The target is a bacterial DUF5615 domain-containing protein, possibly just one domain of it: MKVYLDDDMDSNVLIGLLEKAGHKVVSPRAAGTRGQTDENHLRYAAEQGFVLLTANAVDFIELHQQWMSRRETHHGILIVYRENNPVQDMTLQEIAQAITRVERSGLGLENSYQNLNFWRGGGQA

The starting design is a minibinder of 64 residues: QYDFDKYLKEIKAEAKKSGSKDYYPLFLRITGLSKKEASPLSESLFTEKNIDKVVEIYKERINN

The site lies toward the target's C-terminus. It takes in a loop from Gly106 to Asn111, a strand from Ser112 to Asn115, and the aromatic helix residues Phe118 and Trp119. Every structure here is predicted, and every effect comes from comparing computed interfaces rather than from measurement. Each candidate makes one or more swaps in the template, the best binder so far. The first template is the starting design, which cannot be placed on the target with confidence.

What does Asn50Pro, in the binder's third helix, do?

It is predicted to be damaging, and the starting design stays. Neither version docks reliably, so contacts cannot explain the result. Proline lacks the backbone NH that helical hydrogen bonds use, which may unsettle this helix.

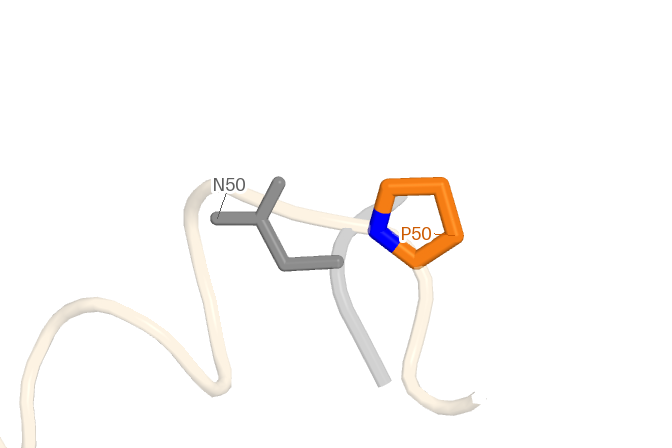
Asn50Pro in an overlay of the two binders, with the old side chain gray and the new one orange; target residues, blue in close-ups, are too distant to appear here. Here and below, any dashes link polar atoms that lie close in one sampled model; the discussion ignores those that don't recur across predictions.

How does Leu41Lys, in a loop of the binder, fare?

The calculation disfavors it, and Leu41 is retained. A hydrophobic side chain gives way to a charged one, but with no dependable placement before or after, the loss cannot be traced to any contact.

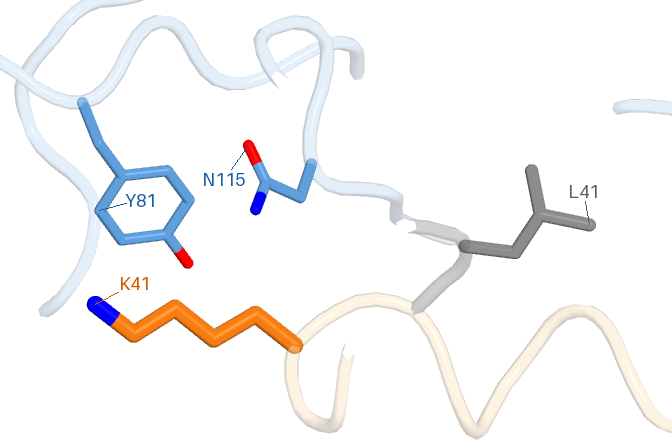
Leu41Lys in an overlay of the two binders, with target residues Tyr81 and Asn115.

What about Arg61Val, near the end of the third helix?

Predicted binding is greatly improved, and this candidate becomes the template. The previously unplaced binder now takes a definite position, with Val61 against the target's Phe118. A compact nonpolar side chain probably suits that aromatic surface better than a long, charged arginine, which is costly to take out of water.

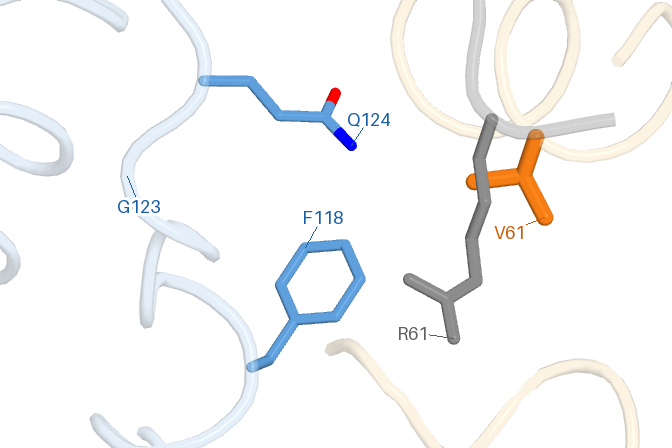
Arg61Val with the target's Phe118, Gly123 and Gln124.

What happens with Ser44Thr in the binder's loop?

Predicted binding is reduced, so serine stays. Ser44 rests against the target's Ser112, makes a backbone hydrogen bond to it, and also bonds to the backbone of target Tyr113. Threonine keeps only the packing. The binder's Pro40 and Ser42 lose their backbone bonds to target Gln114 and its Ile57 leaves target Leu107, although its Lys49 now touches target Gly108. The added methyl group may push the loop out of line with the strand.

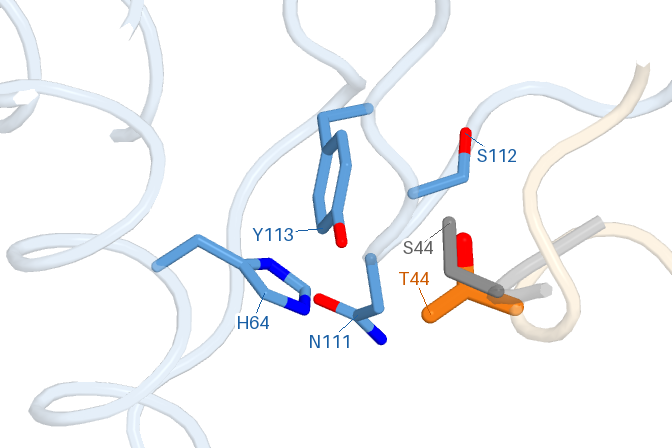
Ser44Thr with target residues His64, Asn111, Ser112 and Tyr113.

How does the template respond to Leu41Ser?

This swap is strongly disfavored by the calculation and is dropped. In the template, the loop's Leu41 lies against the target's Phe118; with serine, the binder no longer has a reliable position. A small polar side chain presumably cannot cover the ring as leucine does.

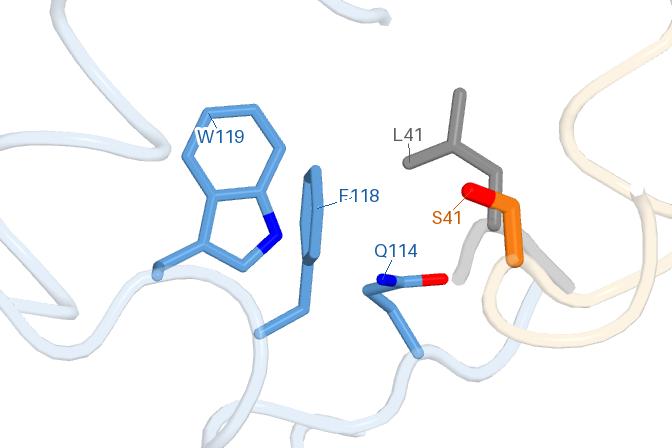
Leu41Ser overlaid on the template, with the target's Gln114, Phe118 and Trp119.

And Ser42Thr, one position along?

It is predicted to be advantageous and is carried forward. Like serine, Thr42 packs against target Tyr113, hydrogen bonds to that residue's backbone, and makes a backbone bond to target Gln114. It also adds a further hydrogen bond to Gln114. Nearby, the binder's Ser44 trades its bond to the Tyr113 backbone for one to target Ser112, and its Leu45 reaches target Leu109. Threonine's branched side chain favors an extended backbone, which may help this position lie along the strand.

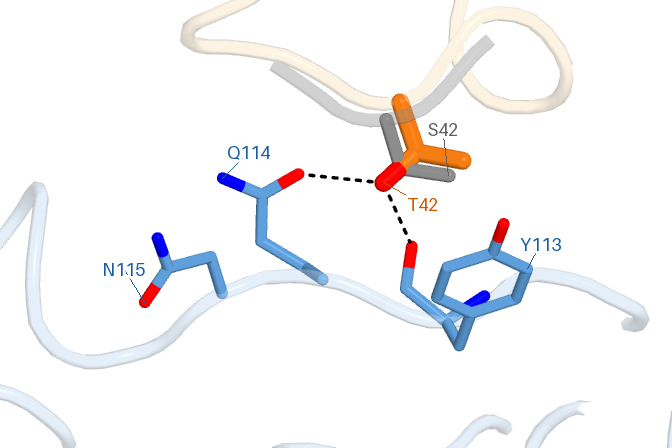
Ser42Thr beside target residues Tyr113, Gln114 and Asn115.

What comes of making Ser39Ala, Pro40Gly and Ile62Tyr together?

The calculation favors the combination, and all three enter the template. In the binder's loop, position 39 has no lasting target contact either way. Gly40 keeps the backbone bond to target Gln114 but gives up proline's packing on target Phe118. In the third helix, Tyr62 just grazes target Ala125, where isoleucine had no stable partner. The binder's Leu41 also gains contact with target Trp119, while its Ser44 stops packing against target Ser112. A more flexible loop might let Leu41 settle deeper, but no single swap can be credited.

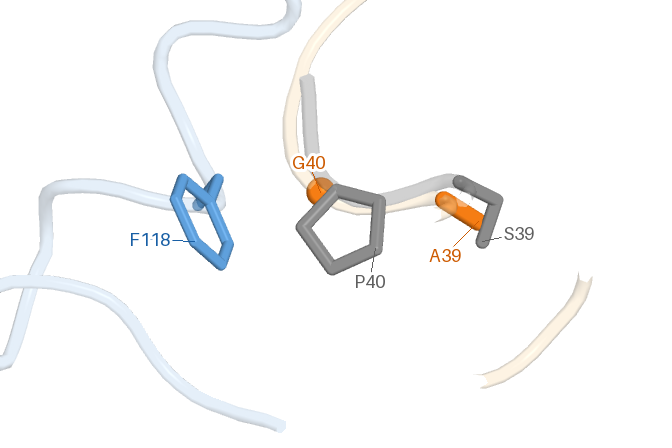
Pro40Gly and Ser39Ala with the target's Phe118.

What if Leu41Ile, Ser44Ile and Lys49Tyr are combined?

Predicted binding is sharply reduced, and none is kept. In the template, the loop's Leu41 contacts target Phe118 and Trp119, its Ser44 hydrogen bonds to target Ser112, and Lys49 in the third helix forms a salt bridge with target Glu110. The candidate has no trustworthy docking. It alters a hydrophobic shape, removes a hydroxyl and removes a charge all at once, so the blame cannot be divided.

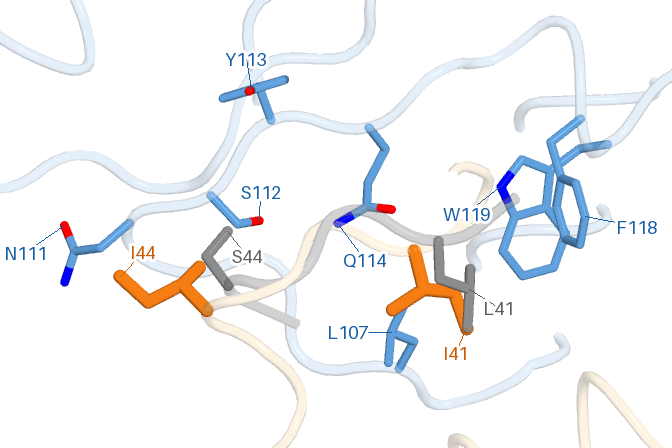
Leu41Ile and Ser44Ile among target residues including Ser112, Gln114, Phe118 and Trp119.

What is the effect of Leu45Gln in the loop?

It is predicted to be very damaging, and the template stands. Leu45 nestles against the target's Leu109, Ser112 and Gln114, whereas the glutamine candidate cannot be placed with any certainty. Glutamine is similar in size, so the likely difficulty is burying a polar amide where a hydrocarbon sat.

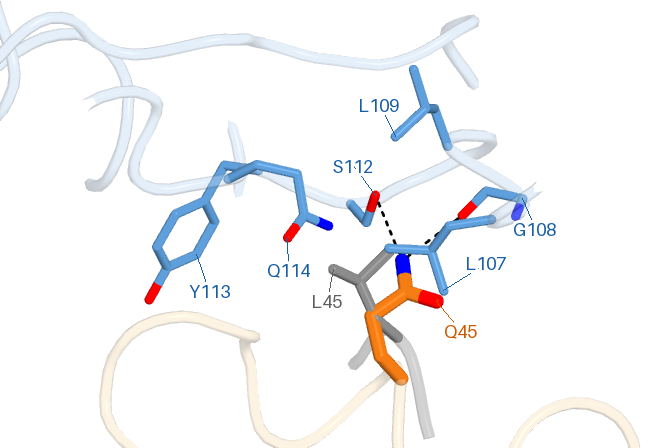
Leu45Gln with target residues including Leu107, Leu109, Ser112 and Gln114.

Where does Glu37Asp leave the design?

Predicted binding is essentially unchanged, and the template keeps Glu37. Neither acid makes a persistent contact with the target from this loop position, so shortening the side chain appears to matter little.

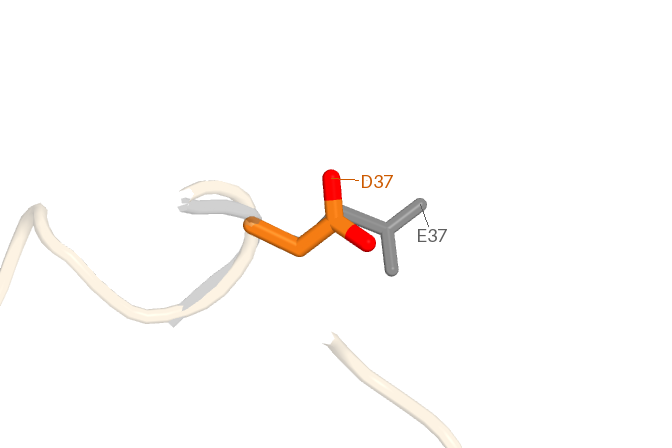
Glu37Asp, with no target residue near enough to be drawn.

What does Thr42Ser do in the present template?

The calculation strongly disfavors it, so Thr42 remains. Serine preserves the packing and hydrogen bond with target Tyr113 but loses the bonds to target Gln114. Along the binder's loop, Gly40 also loses its backbone bond to Gln114, Ser44 packs against target Ser112 instead of bonding to it, and Leu45 leaves target Leu109. Threonine's methyl group thus seems to steady the whole segment. Removing it costs more than adding it gained, perhaps because the loop now has a flexible glycine in place of proline.

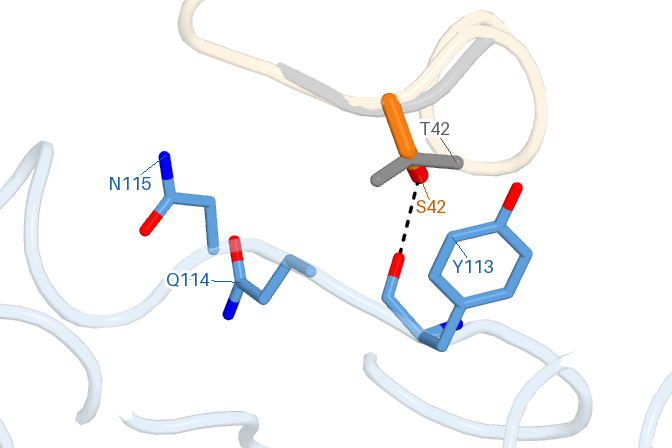
Thr42Ser beside the target's Tyr113, Gln114 and Asn115.

How does Leu45Tyr compare with the template?

Predicted binding is greatly reduced, and the swap is discarded. Where leucine fits against target Leu109, Ser112 and Gln114, tyrosine leaves the binder without a convincing position. Its large ring and polar hydroxyl are probably more than this space can accommodate.

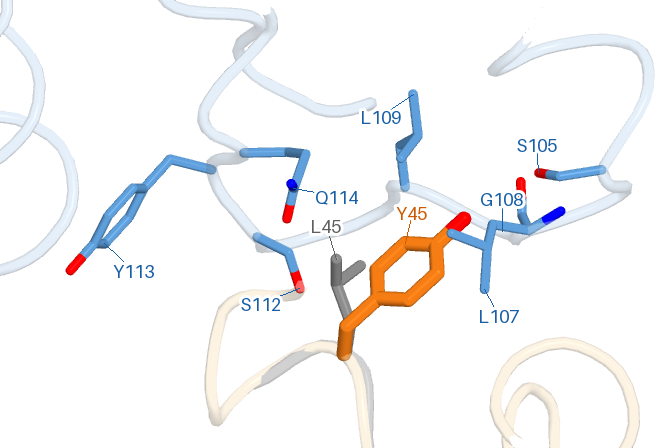
Leu45Tyr overlaid on the template, with target residues including Leu107, Leu109, Ser112 and Gln114.

What about Lys17Ala, in the binder's first helix?

It is predicted to be tolerated, with no real gain, so Lys17 stays. Neither residue engages the target consistently, which is likely why removing the charge makes so little difference.

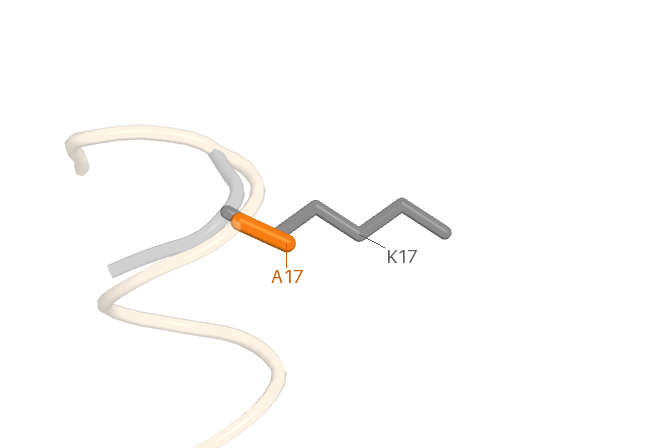
Lys17Ala, with no target residue close enough to show.

What follows from Ser44Arg?

This swap is predicted to be highly damaging and is not adopted. Ser44 hydrogen bonds to target Ser112, while the arginine candidate finds no settled place on the target. Since even threonine is disfavored here in an earlier template, there is probably little room between the binder's loop and the target's strand.

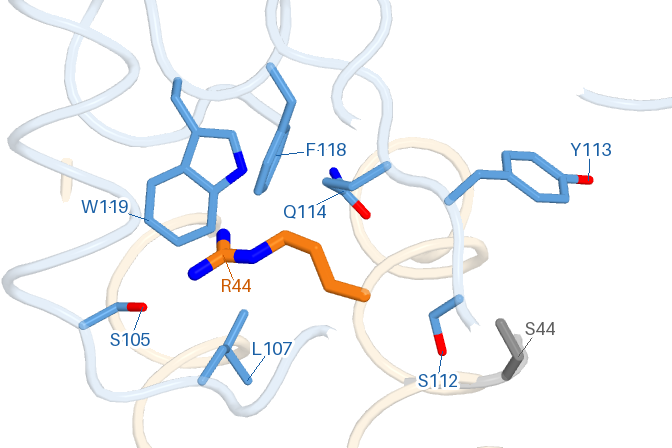
Ser44Arg overlaid on the template, with target residues including Ser112, Tyr113 and Gln114.

How does Leu45Ile turn out?

It is heavily disfavored by the calculation, and leucine is retained. Isoleucine still touches target Leu109 and Gln114, but contacts target Leu107 in place of Ser112. Although the binder's Thr42 gains packing on Gln114, its Gly40 loses the backbone bond to that residue and its Ser44 loses the bond to Ser112. The two side chains match in size and are both hydrophobic, so branching closer to the backbone may be enough to shift the loop.

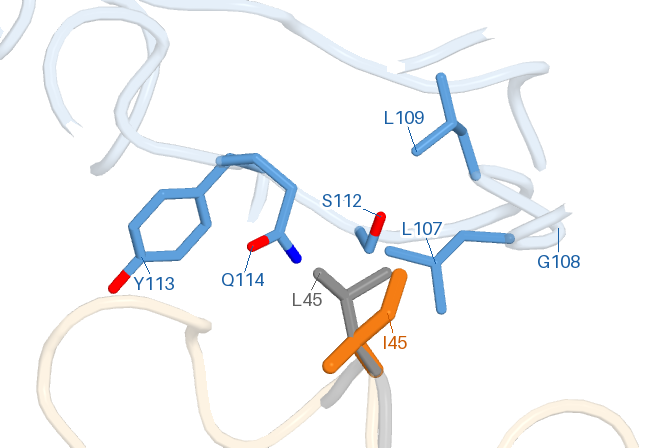
Leu45Ile with target residues including Leu107, Leu109, Ser112 and Gln114.

What does the charge reversal Lys53Glu do in the third helix?

It leaves predicted binding about unchanged, and the template keeps Lys53. Both residues lie against the target's Gly106 and Leu107, and in the candidate the binder's Leu45 also reaches Leu107. The contact at position 53 probably relies on the side chain's hydrocarbon stem more than on its charged tip.

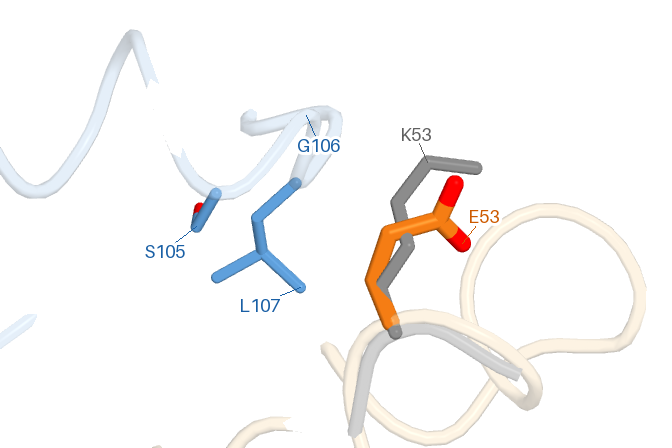
Lys53Glu with the target's Ser105, Gly106 and Leu107.

Which design comes out best overall?

It is the template carrying Ser39Ala, Pro40Gly, Ser42Thr, Arg61Val and Ile62Tyr. Its predicted binding is greatly improved over the start, and its interface is modelled with confidence.

Its sequence is: QYDFDKYLKEIKAEAKKSGSKDYYPLFLRITGLSKKEAAGLTESLFTEKNIDKVVEIYKEVYNN

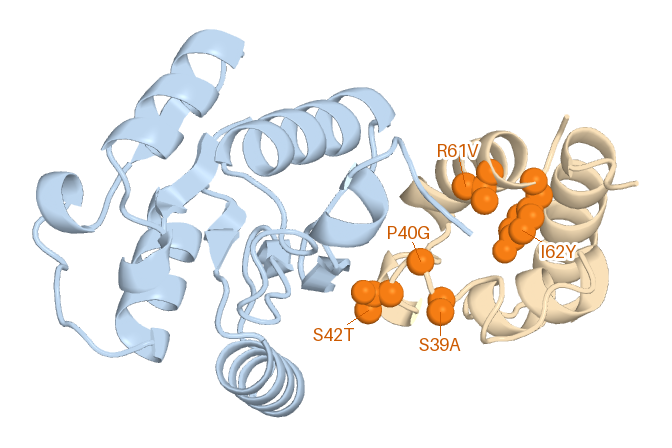
The whole final complex, with the target pale blue, the binder pale orange, and side chains that differ from the start as orange spheres.

So what does this target want from a binder?

The predictions favor a binder loop that hydrogen bonds along the target's strand, with hydrophobic side chains on either side. Gly40 bonds through backbone to target Gln114, threonine is preferred to serine at 42 against target Tyr113 and Gln114, and a small serine at 44 bonds to target Ser112. The binder's Leu41 covers target Phe118 and Trp119, while position 45, beside target Leu109, appears to need leucine's shape as well as its nonpolar character.

In the binder's third helix, the calculation much prefers a compact, nonpolar valine to arginine at 61, against target Phe118. Ile57 packs on target Leu107, Phe118 and Trp119, Asn50 touches target Leu107 and bonds to the Gly108 backbone, and Lys49 pairs with target Glu110, though none of these three is tested alone in a docked template. Position 53 accepts either charge, and the swaps at 17 and 37, away from the interface, are neutral.

The predictions argue against polar residues at 41, larger side chains at 44, and polar, aromatic or differently branched replacements at 45. Along this loop, even adding, removing or moving a methyl group can reduce predicted binding.